Interviewer: The target is the endoribonuclease YbeY from Rhodobacterales. Its site combines a largely hydrophobic strand surface, acidic side chains, a helix and a loop.

The target sequence is: MPELVDLVIEDPRWNKTALPALAEQAAELALRHAGIATRDVEIALLACDDARIATLNSAFRGKDNATNVLSWPALDLFPDRPGGAPVRAIPDDPTGAVALGDIAIAFETVMAEAESAGIPADHHILHLILHACLHLLGYDHQIDTDAEIMENLEVRALASAGIGSPY

The starting 66-residue minibinder is: MERRRFRIVYRYERGGRRGVATFDLELAPDEDWRLQFELRRLSRRADILSVRETEDSVEIEFEPRQ

Backbone model:
């Protein structure tokens, strides 16, 4: 069993979801479609509520929709220029698995979004964690060219899991 | 000065050679969850040898399991 994601559930409502399996699947899809062999990496995931994620985002709030999921990359893999490819020289870690970073996901907002969009909660959860994992891997969507690259990756990854485009 | 400094000293052995890796973190009080994740990650292959706390810093030393 691959153990890419270290998951802590702070809000017990997450226990009624398939979050542990979805998180592992999302991380694997992100690594595979970003061209990184799975092994010796680890992602931290905090499954919380809206109130918790709002307090976590206070210092780094720069986007209107950042309340469903947040990510903190541990590595600077972002390209030097718009439209460039992320850096792929992930360093060796003598401690074992390289920490890629941390993700927090908020229950109420995520579930409300899935309901409003009329899509299965599992599909929305998988997509959001995949999205956050790609951020940890140096993808961004602040500008149109970067956004297109990242969204095409997400669509391809979700399609490989039998899930239609969220775009 | 709300942020606390954490220094992790990670002792390891690879191919019969010994080495030391040092990681520095500066965390706000509400960022303790990030430290807990890091401690769990490092504890997979090592044990905490010591914890030294001063007024505004904490040093955590790891030693690899035999």

How do they meet?

Designer: Every structure here, and every gain or loss, is computed rather than measured. The binder's helix sets W33 and F37 against the target's strands, while its R34, R40, R41 and R44 pair with target acids.

Interviewer: If we make Y12F+W33F+F37W in the binder, do we lose affinity?

Designer: Yes, predicted affinity falls sharply. Y12 originally touches target P94, W33 meets target L46, L56 and W72, and F37 covers target V8 and A44. Tryptophan may crowd that last patch, but there is no reliable pose to check.

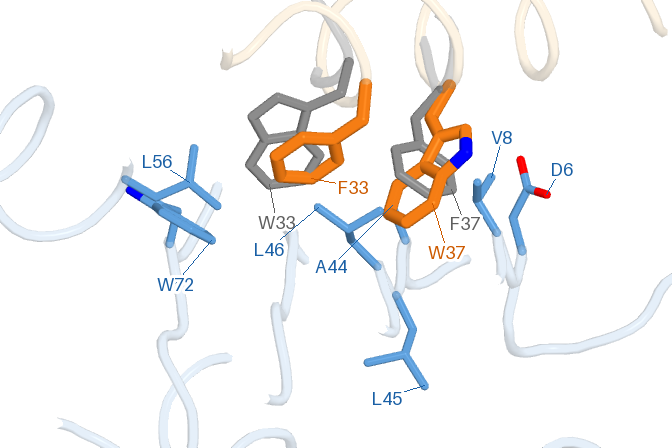
F37W and W33F near target V8, A44, L46 and W72, with old side chains gray, new ones orange and target residues blue. Only one of the repeated predictions is pictured each time, with dashes for its possible hydrogen bonds; the text goes by what most predictions agree on, which may be fewer bonds.

Interviewer: Does the F23L+R41L variant retain less affinity than the running best?

Designer: Yes, it is predicted to retain less, and its placement is uncertain. Strand residue F23 originally touches target T95. R41 pairs with target D93 and hydrogen-bonds to T95 and the A97 backbone, which leucine's side chain cannot do.

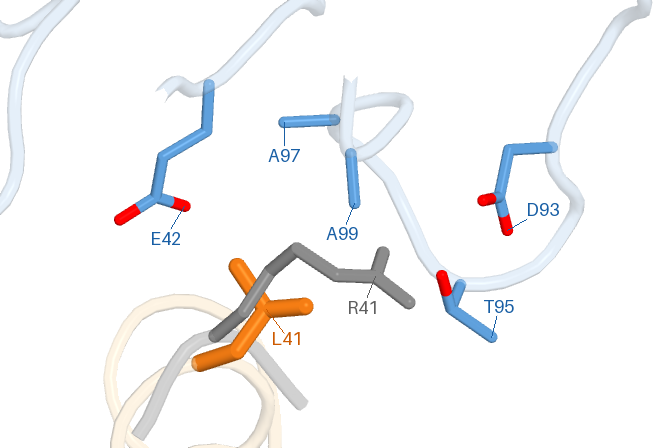
R41L laid onto the earlier pose, near target D93, T95 and A97.

Interviewer: How does R41N+R45E change affinity?

Designer: It probably lowers it greatly, and no dependable pose is predicted. Asparagine may be too short to replace R41's bonds, while glutamate at 45, previously a marginal contact, puts negative charge near an acidic surface.

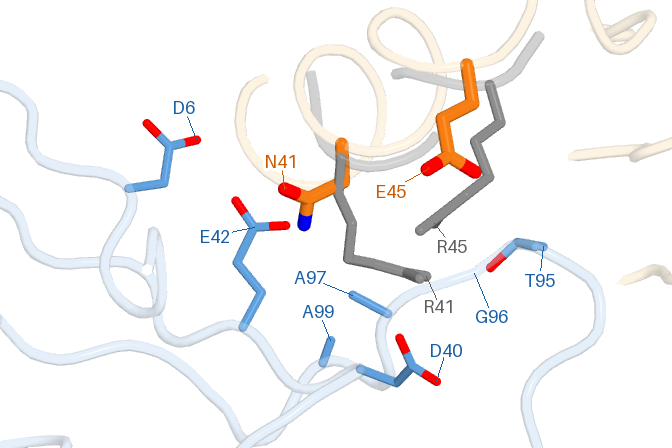
R41N and R45E laid onto the earlier pose, near target D40, E42 and T95.

Interviewer: Would Y10E+R45L hurt the binder's grip?

Designer: Yes, modelled binding is much weaker. Strand residue Y10 originally rests on target T95, and R45 grazes the same loop. Replacing the ring with an acid may be costly, though the new contacts are unresolved.

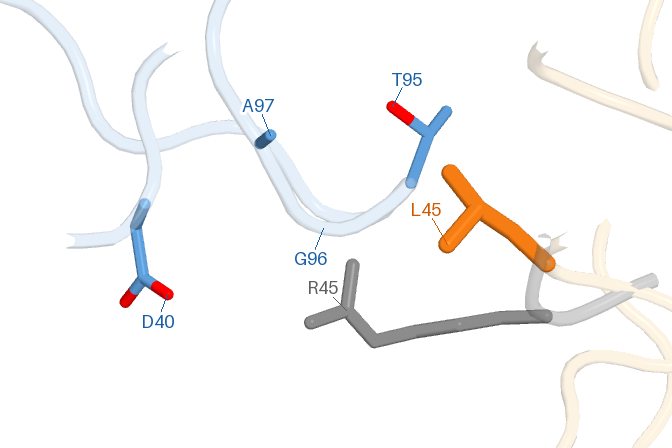
R45L laid onto the earlier pose, near target T95, G96 and A97.

Interviewer: If we make W33Y+R40H, do we lose affinity?

Designer: Yes, computed affinity drops steeply, with no settled pose. Histidine, shorter and mostly neutral, is unlikely to preserve R40's salt bridge to target D6. Tyrosine also brings a hydroxyl toward the target's hydrophobic L46 and L56.

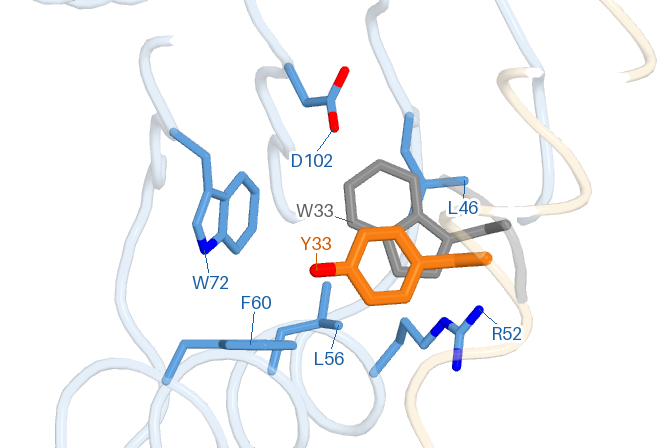
W33Y among target L46, L56 and W72.

Interviewer: Does Y10E+R34I+R41L retain less affinity than the running best?

Designer: Yes, far less is predicted. The mutations remove the arginines that pair with target D102 and D93, plus the ring on T95. Losing charge complementarity could explain why no convincing pose emerges.

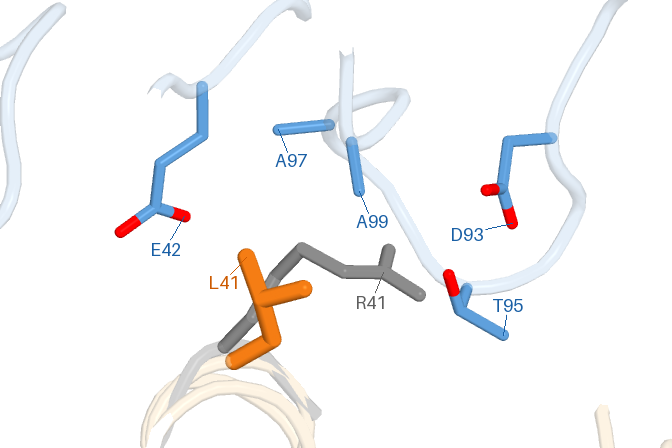
R41L laid onto the earlier pose, near target E42, D93 and A99.

Interviewer: How does Y10F+L42I+R44V change affinity?

Designer: A large drop is expected. Y10 and L42 both start on target T95 and change conservatively, whereas valine cannot reproduce R44's salt bridges to target D6 and E42. That makes R44V a suspect, although the variant cannot be placed reliably.

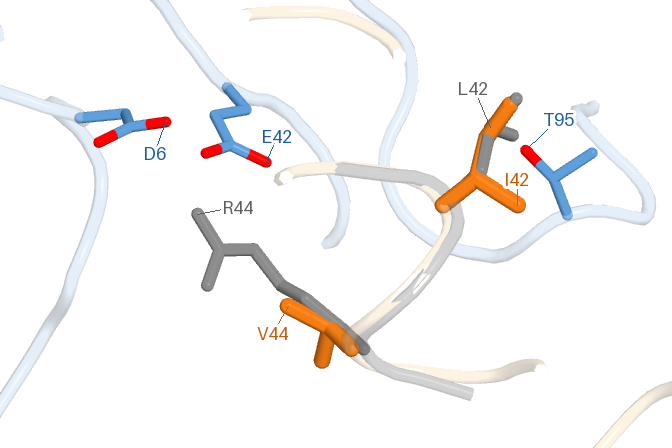
R44V and L42I laid onto the earlier pose, near target D6, E42 and T95.

Interviewer: Would R14K+F37L+L42R hurt the grip?

Designer: Yes, predicted binding weakens greatly, and the pose is uncertain. Leucine may underfill F37's patch, arginine puts charge where L42 meets target T95, and lysine replaces a strand arginine resting on target P94. Their effects cannot be separated.

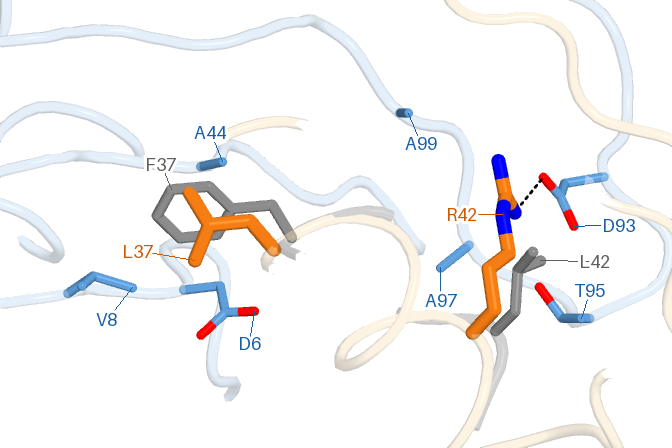
F37L and L42R near target V8, A44 and T95.

Interviewer: If we make T22V+W33F, do we lose affinity?

Designer: No, we gain predicted affinity, and this becomes the running best. F33 keeps tryptophan's contacts with target L46, L56 and W72 but leaves D102, and binder D30 gains a backbone hydrogen bond to target R52. The smaller ring may seat better. Position 22 has no lasting target contact either way, but valine suits strands and could share the credit.

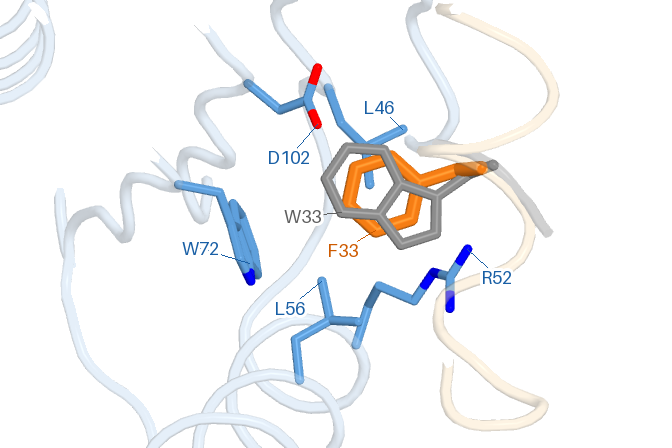
W33F among target L46, R52, L56 and W72.

Interviewer: Does E31L+R34Y+R40N retain less affinity than the new running best?

Designer: Yes, much less by prediction, without a trustworthy pose. Loop residue E31 only skims the target beforehand, so removing the arginine salt bridges to target D102 and D6 seems the likelier cause.

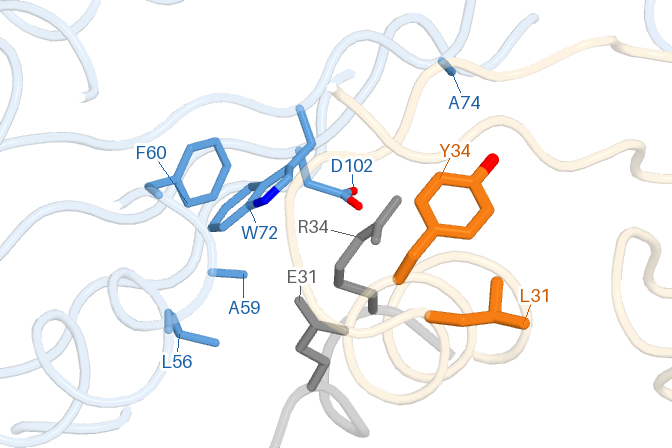
R34Y and E31L near target F60, W72 and D102.

Interviewer: How does R3M+Y12M+R34W change affinity?

Designer: It is predicted to lower it sharply, leaving placement unclear. R3 only brushes target A59, but Y12 leans on target P94, and R34 both lies against target W72 and pairs with D102. Tryptophan offers bulk without that charge.

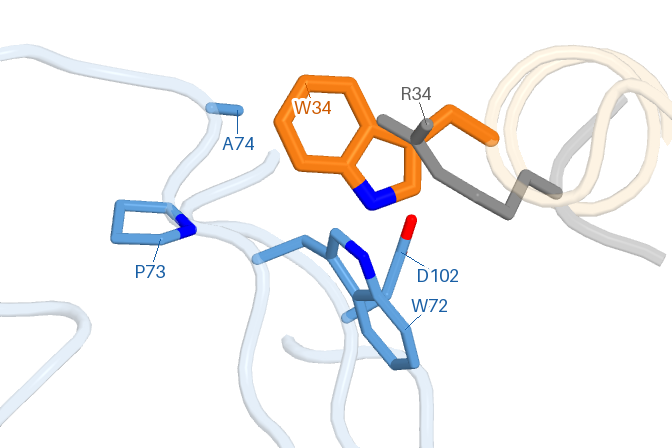
R34W beside target W72, A74 and D102.

Interviewer: Would Y10S+R34M hurt the grip?

Designer: Yes, modelled binding weakens. The pose shifts, and position 10 moves from target T95 to P94. M34 touches target F60, W72 and D102 but cannot form the salt bridge, suggesting that packing alone is insufficient. Binder D30 also loses its bond to target R52.

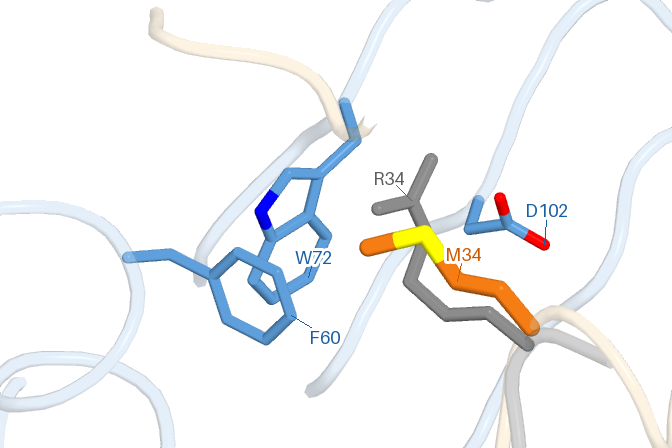
R34M beside target F60, W72 and D102.

Interviewer: If we make R14K+F23R+L42V, do we lose affinity?

Designer: No, predicted affinity rises greatly, and all three carry forward. Position 23 moves from target T95 to A74, the smaller V42 stays on T95, and binder E31 gains a hydrogen bond and packing with target W72. This comes despite K14 losing a salt bridge to target D92 and binder Y10 leaving T95. Less bulk around that loop may let the binder settle better.

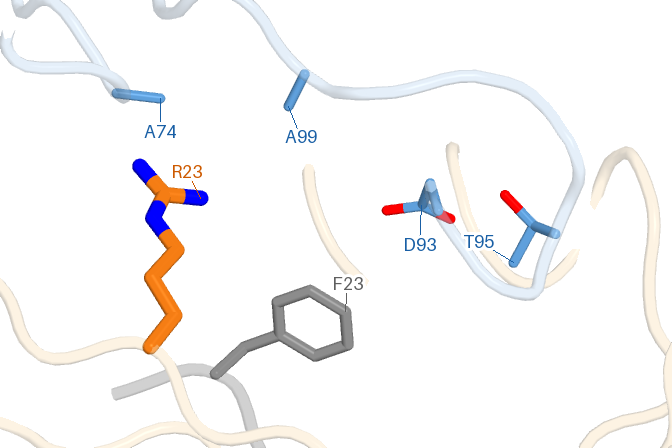
F23R near target A74, D93 and T95.

Interviewer: Does L27I+V42L retain less affinity than this running best?

Designer: Yes, far less is predicted. Strand position 27 stays off the interface. L42 still touches target T95, but binder R23 leaves target A74 and binder R45 loses a salt bridge to target E42. That fits a preference for valine at 42, though L27I could disturb the fold.

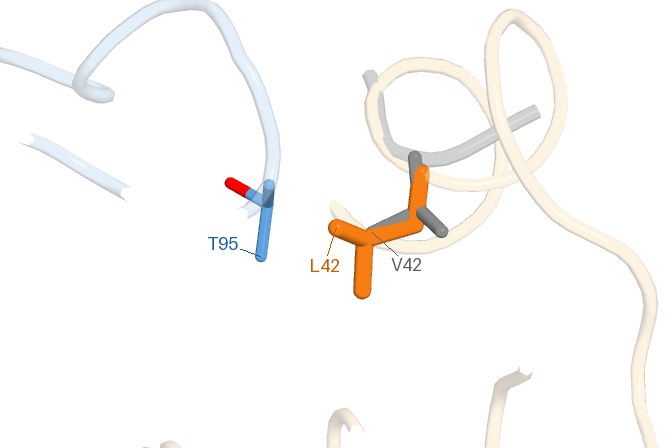
V42L beside target T95.

Interviewer: How does L27M+D30V+P64V change affinity?

Designer: It probably lowers it, according to the prediction. Loop residue D30 touches target T55 and bonds through its backbone to R52, whereas V30 here holds no stable contact. Binder E31 also lets go of target W72. M27 and V64 merely graze target F60 and P94, apparently offering little compensation.

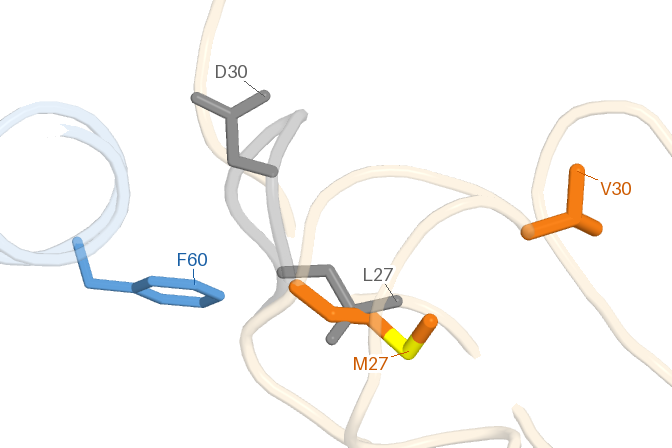
D30V and L27M near target F60, with the old binder laid onto the new pose.

Interviewer: Would D30Q+E31M hurt the grip?

Designer: Yes, binding is expected to weaken. Q30 keeps the backbone bond to target R52. M31 spreads across target L56, F60 and W72 but gives up glutamate's hydrogen bond to W72, and binder R34 loses packing against target D102. The extra hydrophobic contact may not repay those losses.

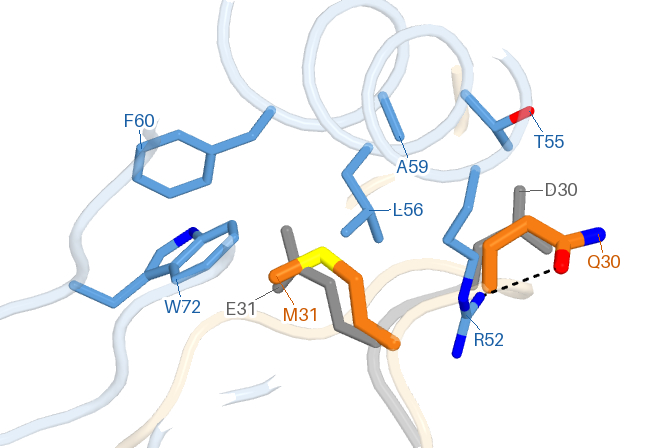
E31M and D30Q near target R52, L56, F60 and W72.

Interviewer: If we make R3Y+F62Y, do we lose affinity?

Designer: Yes, computed affinity falls. Loop residue R3 lies against target F60, and strand residue F62 against target P94 and T95, but neither tyrosine maintains contact. The added hydroxyl at 62 may suit that packing poorly.

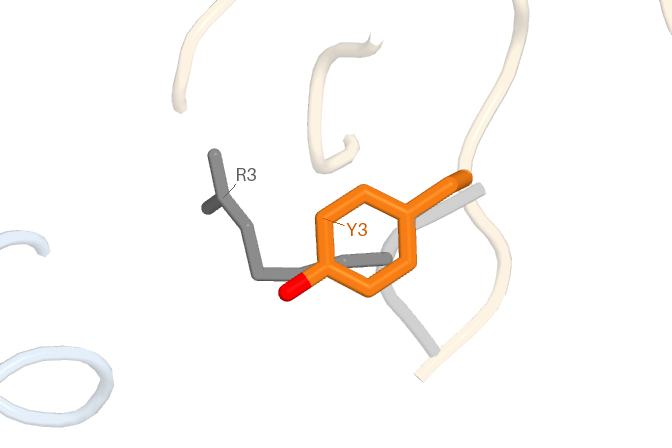
R3Y with the old binder laid onto the new pose and no target residue close enough to draw.

Interviewer: Does R41V+F62I retain less affinity than the running best?

Designer: Yes, predicted affinity is much lower, with no reliable pose. Valine cannot supply R41's polar bonds to target D93, T95 and A97, and isoleucine removes the ring on target P94 and T95. Both could loosen the same loop contact.

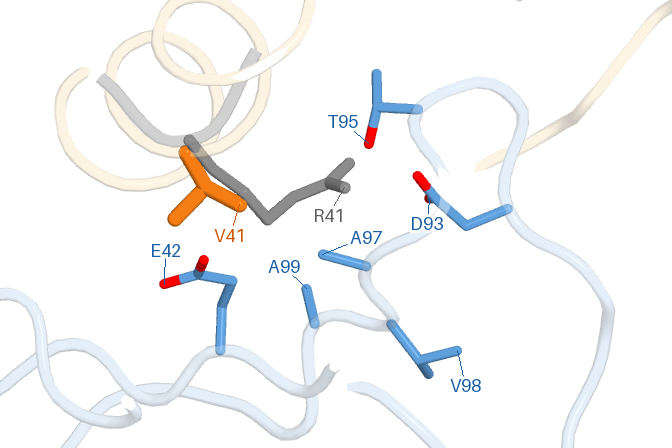
R41V near target D93, T95 and A97.

Interviewer: How does D30V+L35I change affinity?

Designer: It probably raises it, so this prediction gives a new running best. V30 keeps the backbone bond to target R52 and the T55 contact, and adds L56, a natural partner for a hydrophobic side chain. Helix position 35 has no steady contact before or after. Since D30V also appears in a losing variant, its value seems to depend on the accompanying mutations.

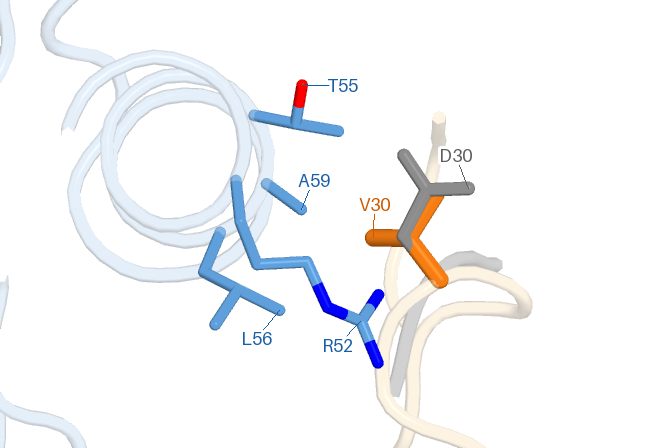
D30V beside target R52, T55 and L56.

Interviewer: Which design is best overall?

Designer: The one carrying R14K+T22V+F23R+D30V+W33F+L35I+L42V. It is predicted to bind far better than the start, with a confidently modelled interface.

Its sequence is: MERRRFRIVYRYEKGGRRGVAVRDLELAPVEDFRIQFELRRVSRRADILSVRETEDSVEIEFEPRQ

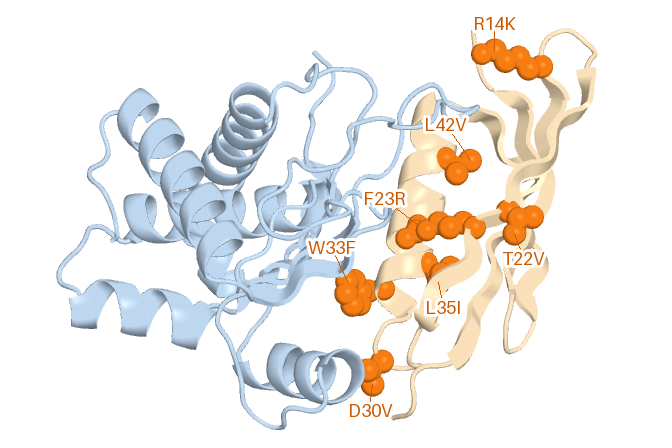
The final complex, with the target pale blue, the binder pale orange and side chains that differ from the start as orange spheres.

Interviewer: What does this target want from a binder?

Designer: The predictions favor a helix with an aromatic center flanked by arginines. Binder F33 covers target L46, L56 and W72, and F37 covers the patch around target V8 and A44. Binder R34 pairs with target D102, R40 with target D6, and R44 with target D6 and E42, while R41 anchors the target loop at D93, T95 and A97.

Around that core, they favor a compact V42 and an aromatic F62 against target T95, R23 against target A74, and E31 beside target W72. Position 30 bonds through its backbone to target R52, and valine there can add packing.

They disfavor replacing those four helix arginines, adding acids near the target loop, or resizing F37. Because the mutations always come in groups, these preferences are best supported in combination.